Target: peptidyl-prolyl cis-trans isomerase from Actinomycetota.

Target sequence: MEAVSATSGQKPEIEFPDGPPPADLVITDLVVGDGAEAVPGGTVEVHYVGVEFDTGDEFDSSWGRGESIEFPLRGLIQGWQDGIPGMRVGGRRQLVIPPEQAYGPAGGGHRLSGKTLIFVIDLLATR

Starting nanobody, numbered sequentially along the chain: DVQLQASGGGSVQAGGSLRLSCVASQNVENFWHLGWYRQVPGSQRERVALITYIGIHYAGSVEGRFTISRDNAKNSIYLQMNNLKPEDSAVYYCRAQGLRSYWGQGTQVTVSS

All structures and outcomes here are computational predictions, and none comes from an assay.

## Mutant 1

Problem: What happens when the binder's CDR1 tryptophan shrinks to serine, W32S?

Solution: Predicted binding is about the same, and the starting design stays. W32 lies along target E58, F59, D60 and S61, while serine reaches only D60. The ring's broad contact seems dispensable here.

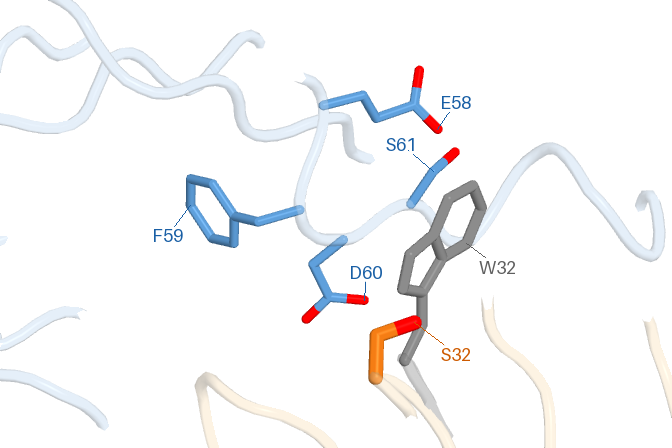
W32S beside target E58, F59, D60 and S61, with the old side chain gray, the new one orange and target residues blue. Throughout, dashed lines are the polar contacts of just the one model drawn; the text counts only contacts that most of the models share.

## Mutant 2

Problem: How does H57S, in CDR2, affect the interface?

Solution: The modelled interaction gets much stronger, making this the best design so far. Serine keeps histidine's hydrogen bond to the target's E70 backbone and its contact with F71, but leaves I69. Binder L50 now meets target I69, and binder I54 reaches target L76. The smaller side chain probably lets CDR2 settle closer.

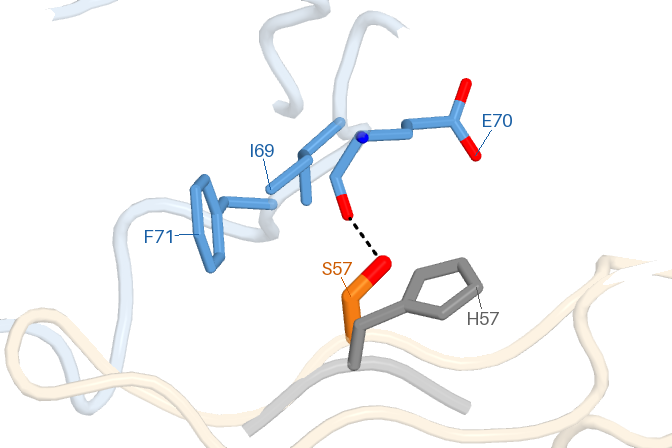
H57S with target I69, E70 and F71.

## Mutant 3

Problem: With S57 in place, what does W32L do?

Solution: It gives a far poorer predicted binder. W32 touches target E58, F59 and D60 and hydrogen-bonds to the F59 backbone, whereas leucine only grazes F59. Binder H33 also loses its bonds to target Y48 and the S61 backbone, and binder I54 leaves target L76. Since serine was tolerated earlier, leucine's shape may matter more than the missing ring.

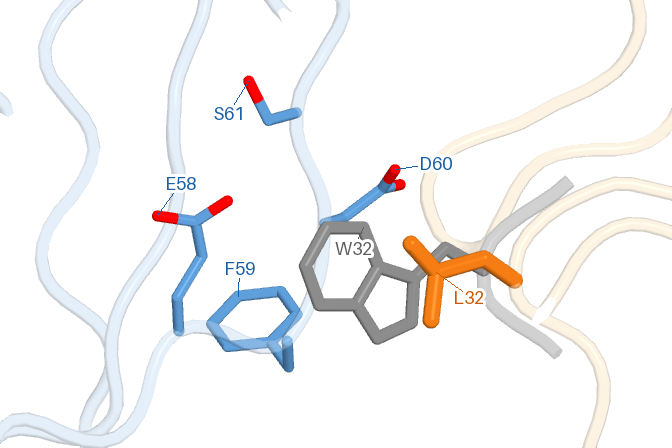
W32L with target E58, F59, D60 and S61.

## Mutant 4

Problem: How does CDR2 respond to T52V+I54V+G55Y+S57D?

Solution: The modelled interaction gets much weaker, and the binder cannot be placed reliably. Previously, binder T52 and S57 touched target F71, G55 skimmed F71 and L76, and I54 sat among Y48, F71, L76, W80 and F119. Tyrosine may crowd this region, or aspartate may sit badly near target E70, but neither is tested alone.

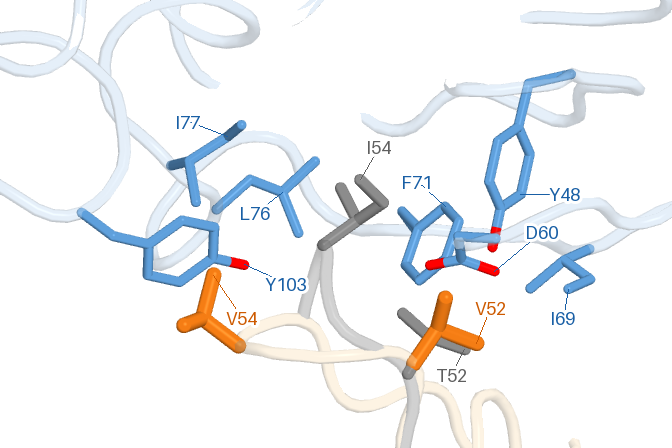
I54V and T52V, laid onto the earlier design's pose, near target Y48, F71, L76 and I77.

## Mutant 5

Problem: What follows from H33Y+Y53G+I56P+S57T?

Solution: This is a far poorer predicted binder, with an uncertain position on the target. The changes replace H33, which hydrogen-bonds to target Y48, D60 and S61, and remove the ring that meets target F59 and L112. Proline also constrains the CDR2 backbone, and threonine adds bulk at 57. Any of these could contribute.

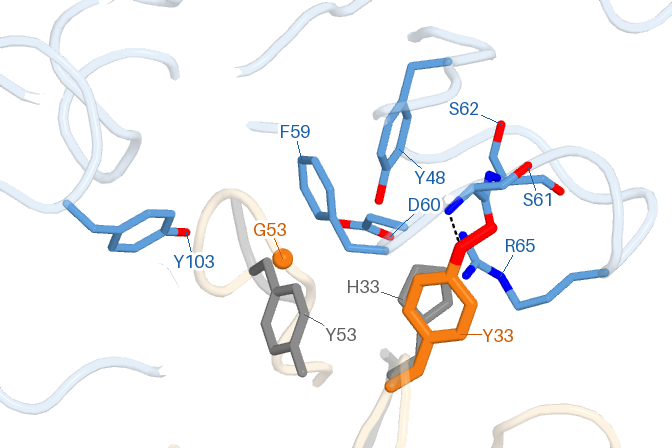
H33Y and Y53G near target Y48, F59, D60 and Y103.

## Mutant 6

Problem: What comes of an aromatic ring at binder position 50, L50F?

Solution: The modelled interaction gets much weaker. Leucine rests against target I69, but phenylalanine finds no stable partner. Binder H33 loses its bond to the target's S61 backbone, and binder I54 loses target L76. The rigid ring probably disturbs how the binder sits.

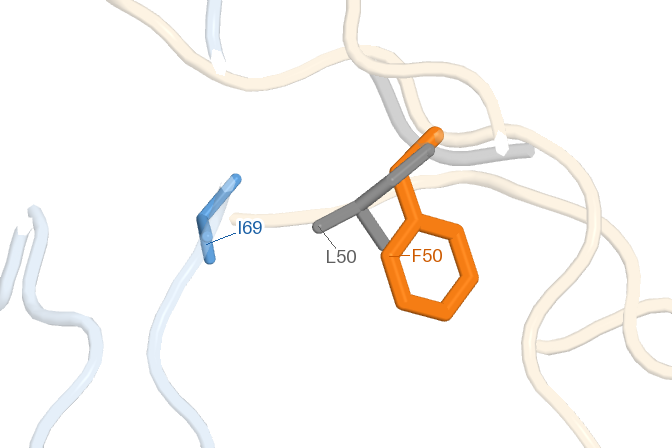
L50F with target I69.

## Mutant 7

Problem: What is the effect of enlarging two CDR2 neighbors, I54F+G55A?

Solution: The result is a much poorer predicted binder, with no dependable binding geometry. I54 occupies the hydrophobic pocket around target F71, W80 and F119, and its backbone bonds to that of target I77. Phenylalanine may be too large, or the loop may need glycine's flexibility.

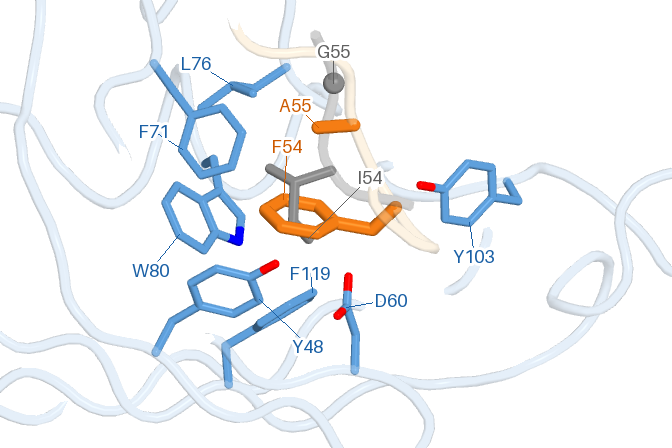
I54F and G55A near target Y48, F71, W80 and F119.

## Mutant 8

Problem: How does L50F+Y53W+G55D+I56L fare?

Solution: Again the modelled interaction gets much weaker, and the complex is uncertain. L50F was already costly alone. Alongside it come a larger ring where Y53 meets target F59 and R111, a charge near target F71 and L76, and a reshaped residue that only brushed target F71 and P72. Their separate effects are unknown.

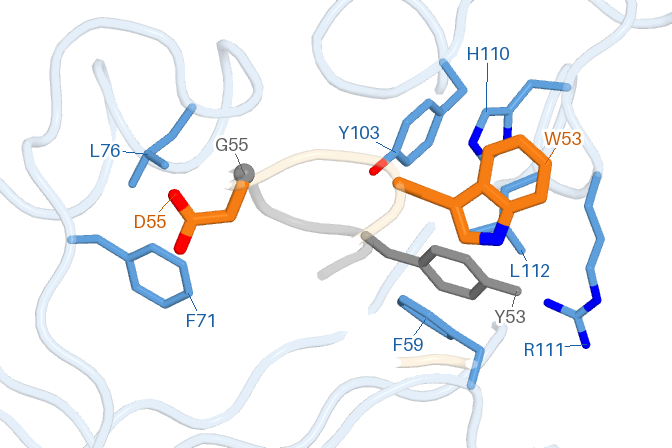
Y53W and G55D, laid onto the earlier design's pose, near target F59, F71, L76 and R111.

## Mutant 9

Problem: What does H33N+L50Q+Y53L+R95D do?

Solution: It makes a far poorer predicted binder, with no trustworthy placement. In CDR3, R95D removes a like charge near target R65, which could help. However, the mutant also replaces H33's hydrogen-bonding ring, puts a polar group where L50 met target I69, and removes Y53's ring. Those losses may outweigh any electrostatic benefit.

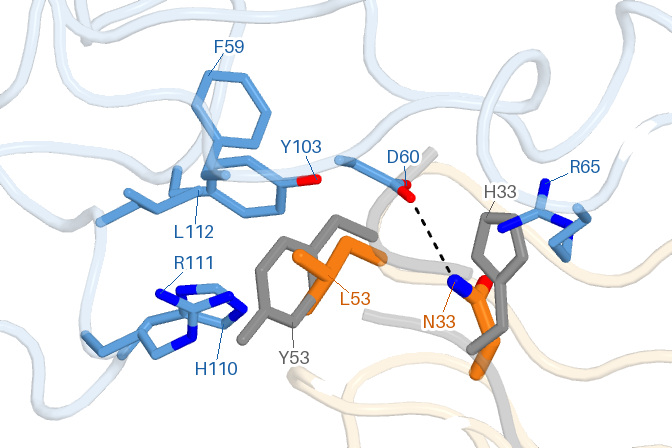
Y53L and H33N near target F59, D60, R65 and R111.

## Mutant 10

Problem: What happens with Y53G on its own?

Solution: The modelled interaction gets weaker. Glycine keeps the backbone hydrogen bonds to target D60 and Y103 but gives up packing against F59, D60, R111 and L112. Binder I54 gains contact with target I77, evidently too little to compensate. Some side chain at 53 appears useful.

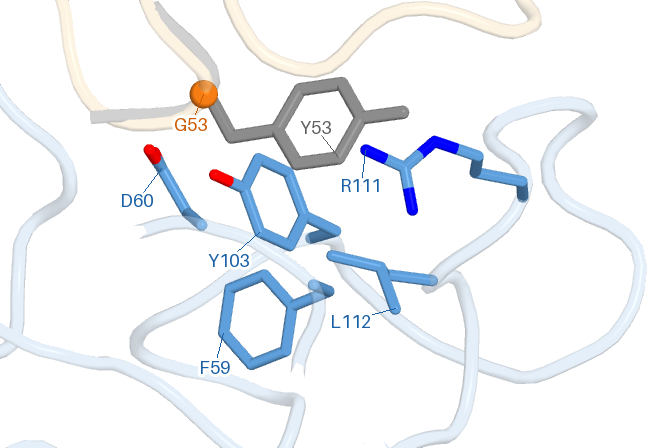
Y53G with target F59, D60, Y103, R111 and L112.

## Mutant 11

Problem: How does valine do at binder position 32, W32V?

Solution: It is a poorer predicted binder, though less so than leucine. Valine touches target F59 and D60 but loses E58 and the bond to the F59 backbone, while binder I54 trades target L76 for I77. Branched hydrophobic side chains may suit this acidic stretch poorly.

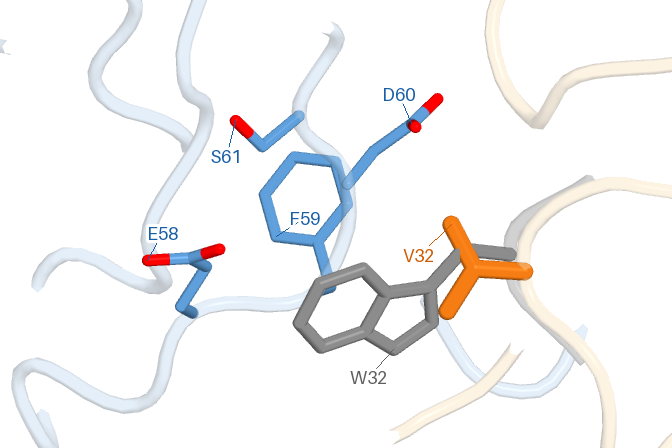
W32V with target E58, F59, D60 and S61.

## Mutant 12

Problem: What results from W32Y+Y53I+S57R+R95W?

Solution: The modelled interaction gets much weaker, leaving the binder's position unresolved. Both rings that met target F59 and D60 are replaced, and tryptophan takes over near target R65. A long arginine where small S57 met target E70 and F71 is a plausible culprit, though it is not isolated.

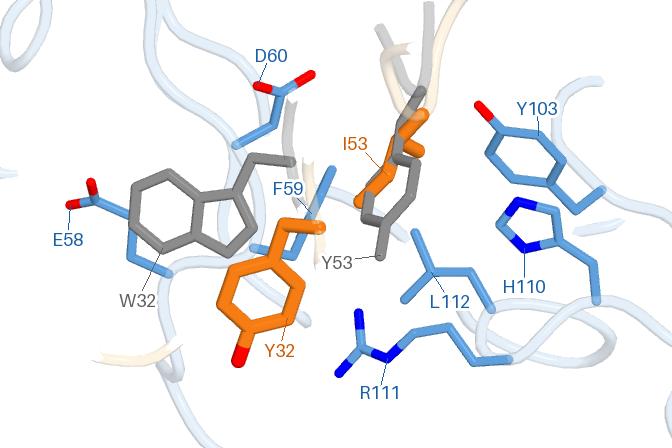
Y53I and W32Y near target E58, F59, D60 and R111.

## Mutant 13

Problem: What does pairing changes in CDR2 and CDR3, I54V+S101E, bring?

Solution: This is a better predicted binder and becomes the best design so far. Valine keeps target F71, W80, F119 and the I77 backbone bond, and it now leans on I77 while leaving Y48 and L76. S101 had no lasting contact, but E101 forms a salt bridge with R65 on a target helix. That bridge is a likely contributor, although the two changes share the credit.

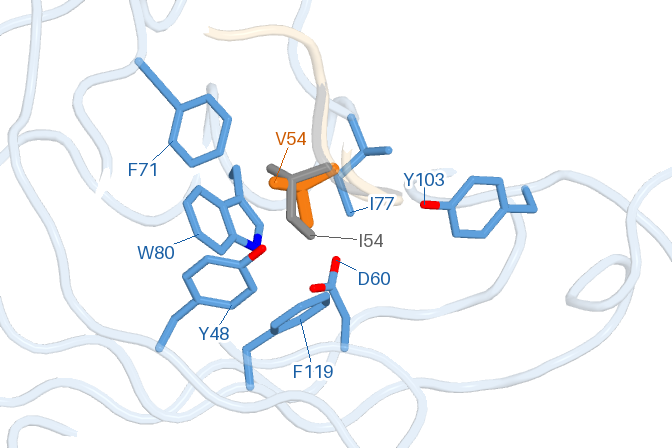
I54V with target Y48, F71, I77, W80 and F119.

## Mutant 14

Problem: How does W32S+Y53S+G98R+L99Y compare?

Solution: The modelled interaction gets stronger, and all four changes enter the best design so far. S32 touches only target D60. S53 loses target L112 but keeps F59, D60 and the backbone bonds to D60 and Y103. Unlike glycine, it adds a side-chain hydrogen bond to D60, which may help. In CDR3, R98 brings a like charge near target R111, and position 99 still has no stable partner, so contacts show no benefit from either.

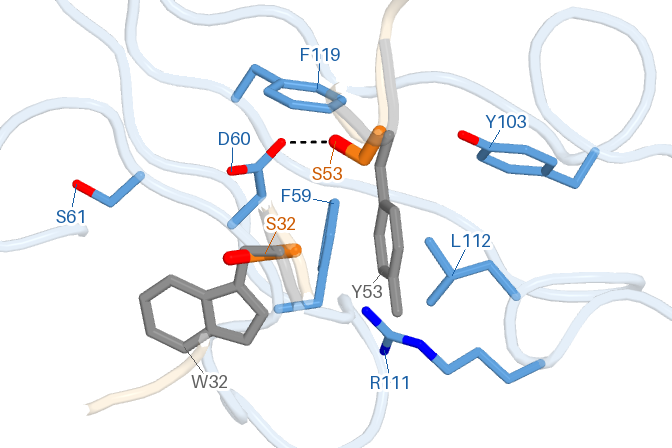
Y53S and W32S near target F59, D60, Y103 and L112.

## Mutant 15

Problem: What is the effect of S32T+L50D+I56E+Y99L?

Solution: The mutant is a far poorer predicted binder. T32 moves from target D60 to F59, bonding to its backbone. D50 only grazes target I69, E56 skims target F71 and L76, and L99 stays unengaged. Binder H33 and S57 pick up target R65 and I69, respectively, but H33 loses its bonds to target Y48 and D60, and binder R47 loses its salt bridge to target E67. New charges beside hydrophobic surface may be shifting the binder.

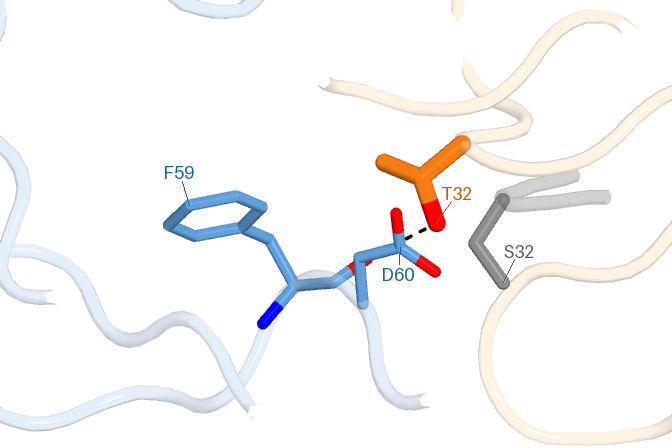
S32T with target F59 and D60.

## Mutant 16

Problem: What does one more carbon at binder position 54 do, V54L?

Solution: The modelled interaction gets weaker. Leucine keeps valine's contacts with target F71, I77, W80 and F119 and adds Y48, so contacts alone do not explain the drop. The pocket may prefer side chains that branch near the backbone, like valine and isoleucine.

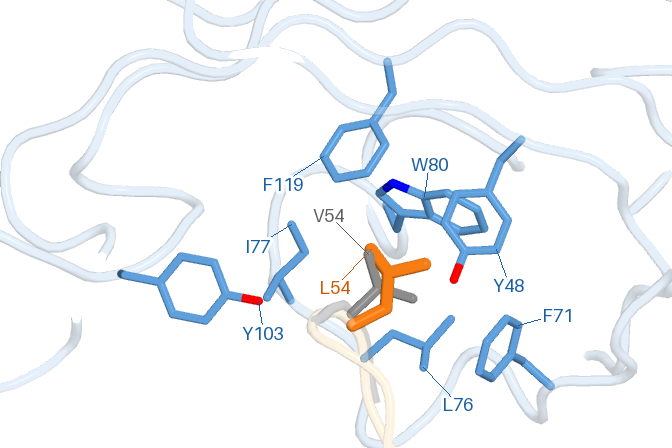
V54L with target Y48, F71, I77, W80 and F119.

## What the target wants

The best design overall is mutant 14, carrying W32S+Y53S+I54V+H57S+G98R+L99Y+S101E. It is a far better predicted binder than the start, with a confidently modelled interface.

Final sequence: DVQLQASGGGSVQAGGSLRLSCVASQNVENFSHLGWYRQVPGSQRERVALITSVGISYAGSVEGRFTISRDNAKNSIYLQMNNLKPEDSAVYYCRAQRYREYWGQGTQVTVSS

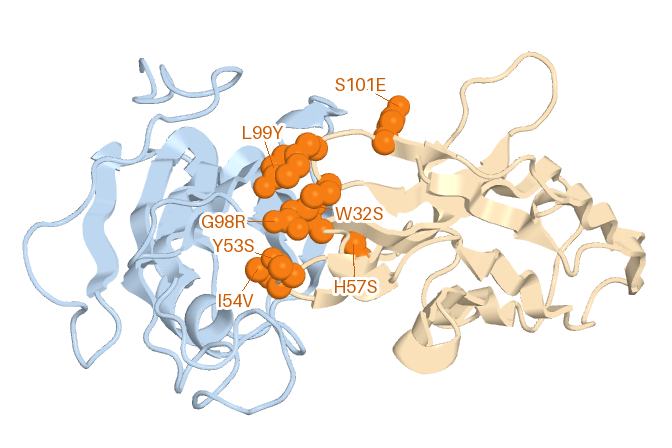
The final complex, with the target pale blue, the binder pale orange and side chains that differ from the start as orange spheres.

The predictions favor an interface centered on CDR2: valine or isoleucine at binder position 54 in the target's F71, W80 and F119 pocket, leucine at 50 against target I69, and a small serine at 57 bonding to the target's E70 backbone, with binder T52 beside target F71.

Around target D60, they favor hydrogen bonding from binder H33 and S53, with serine or tryptophan at 32. The best design also pairs charges, binder R47 with target E67 and binder E101 with target R65.

The predictions disfavor leucine or valine at 32, phenylalanine at 50, glycine at 53 and leucine at 54. Replacing binder H33 or G55, or adding charge at 50 or 55 to 57, also looks risky, though that evidence comes only from combined changes.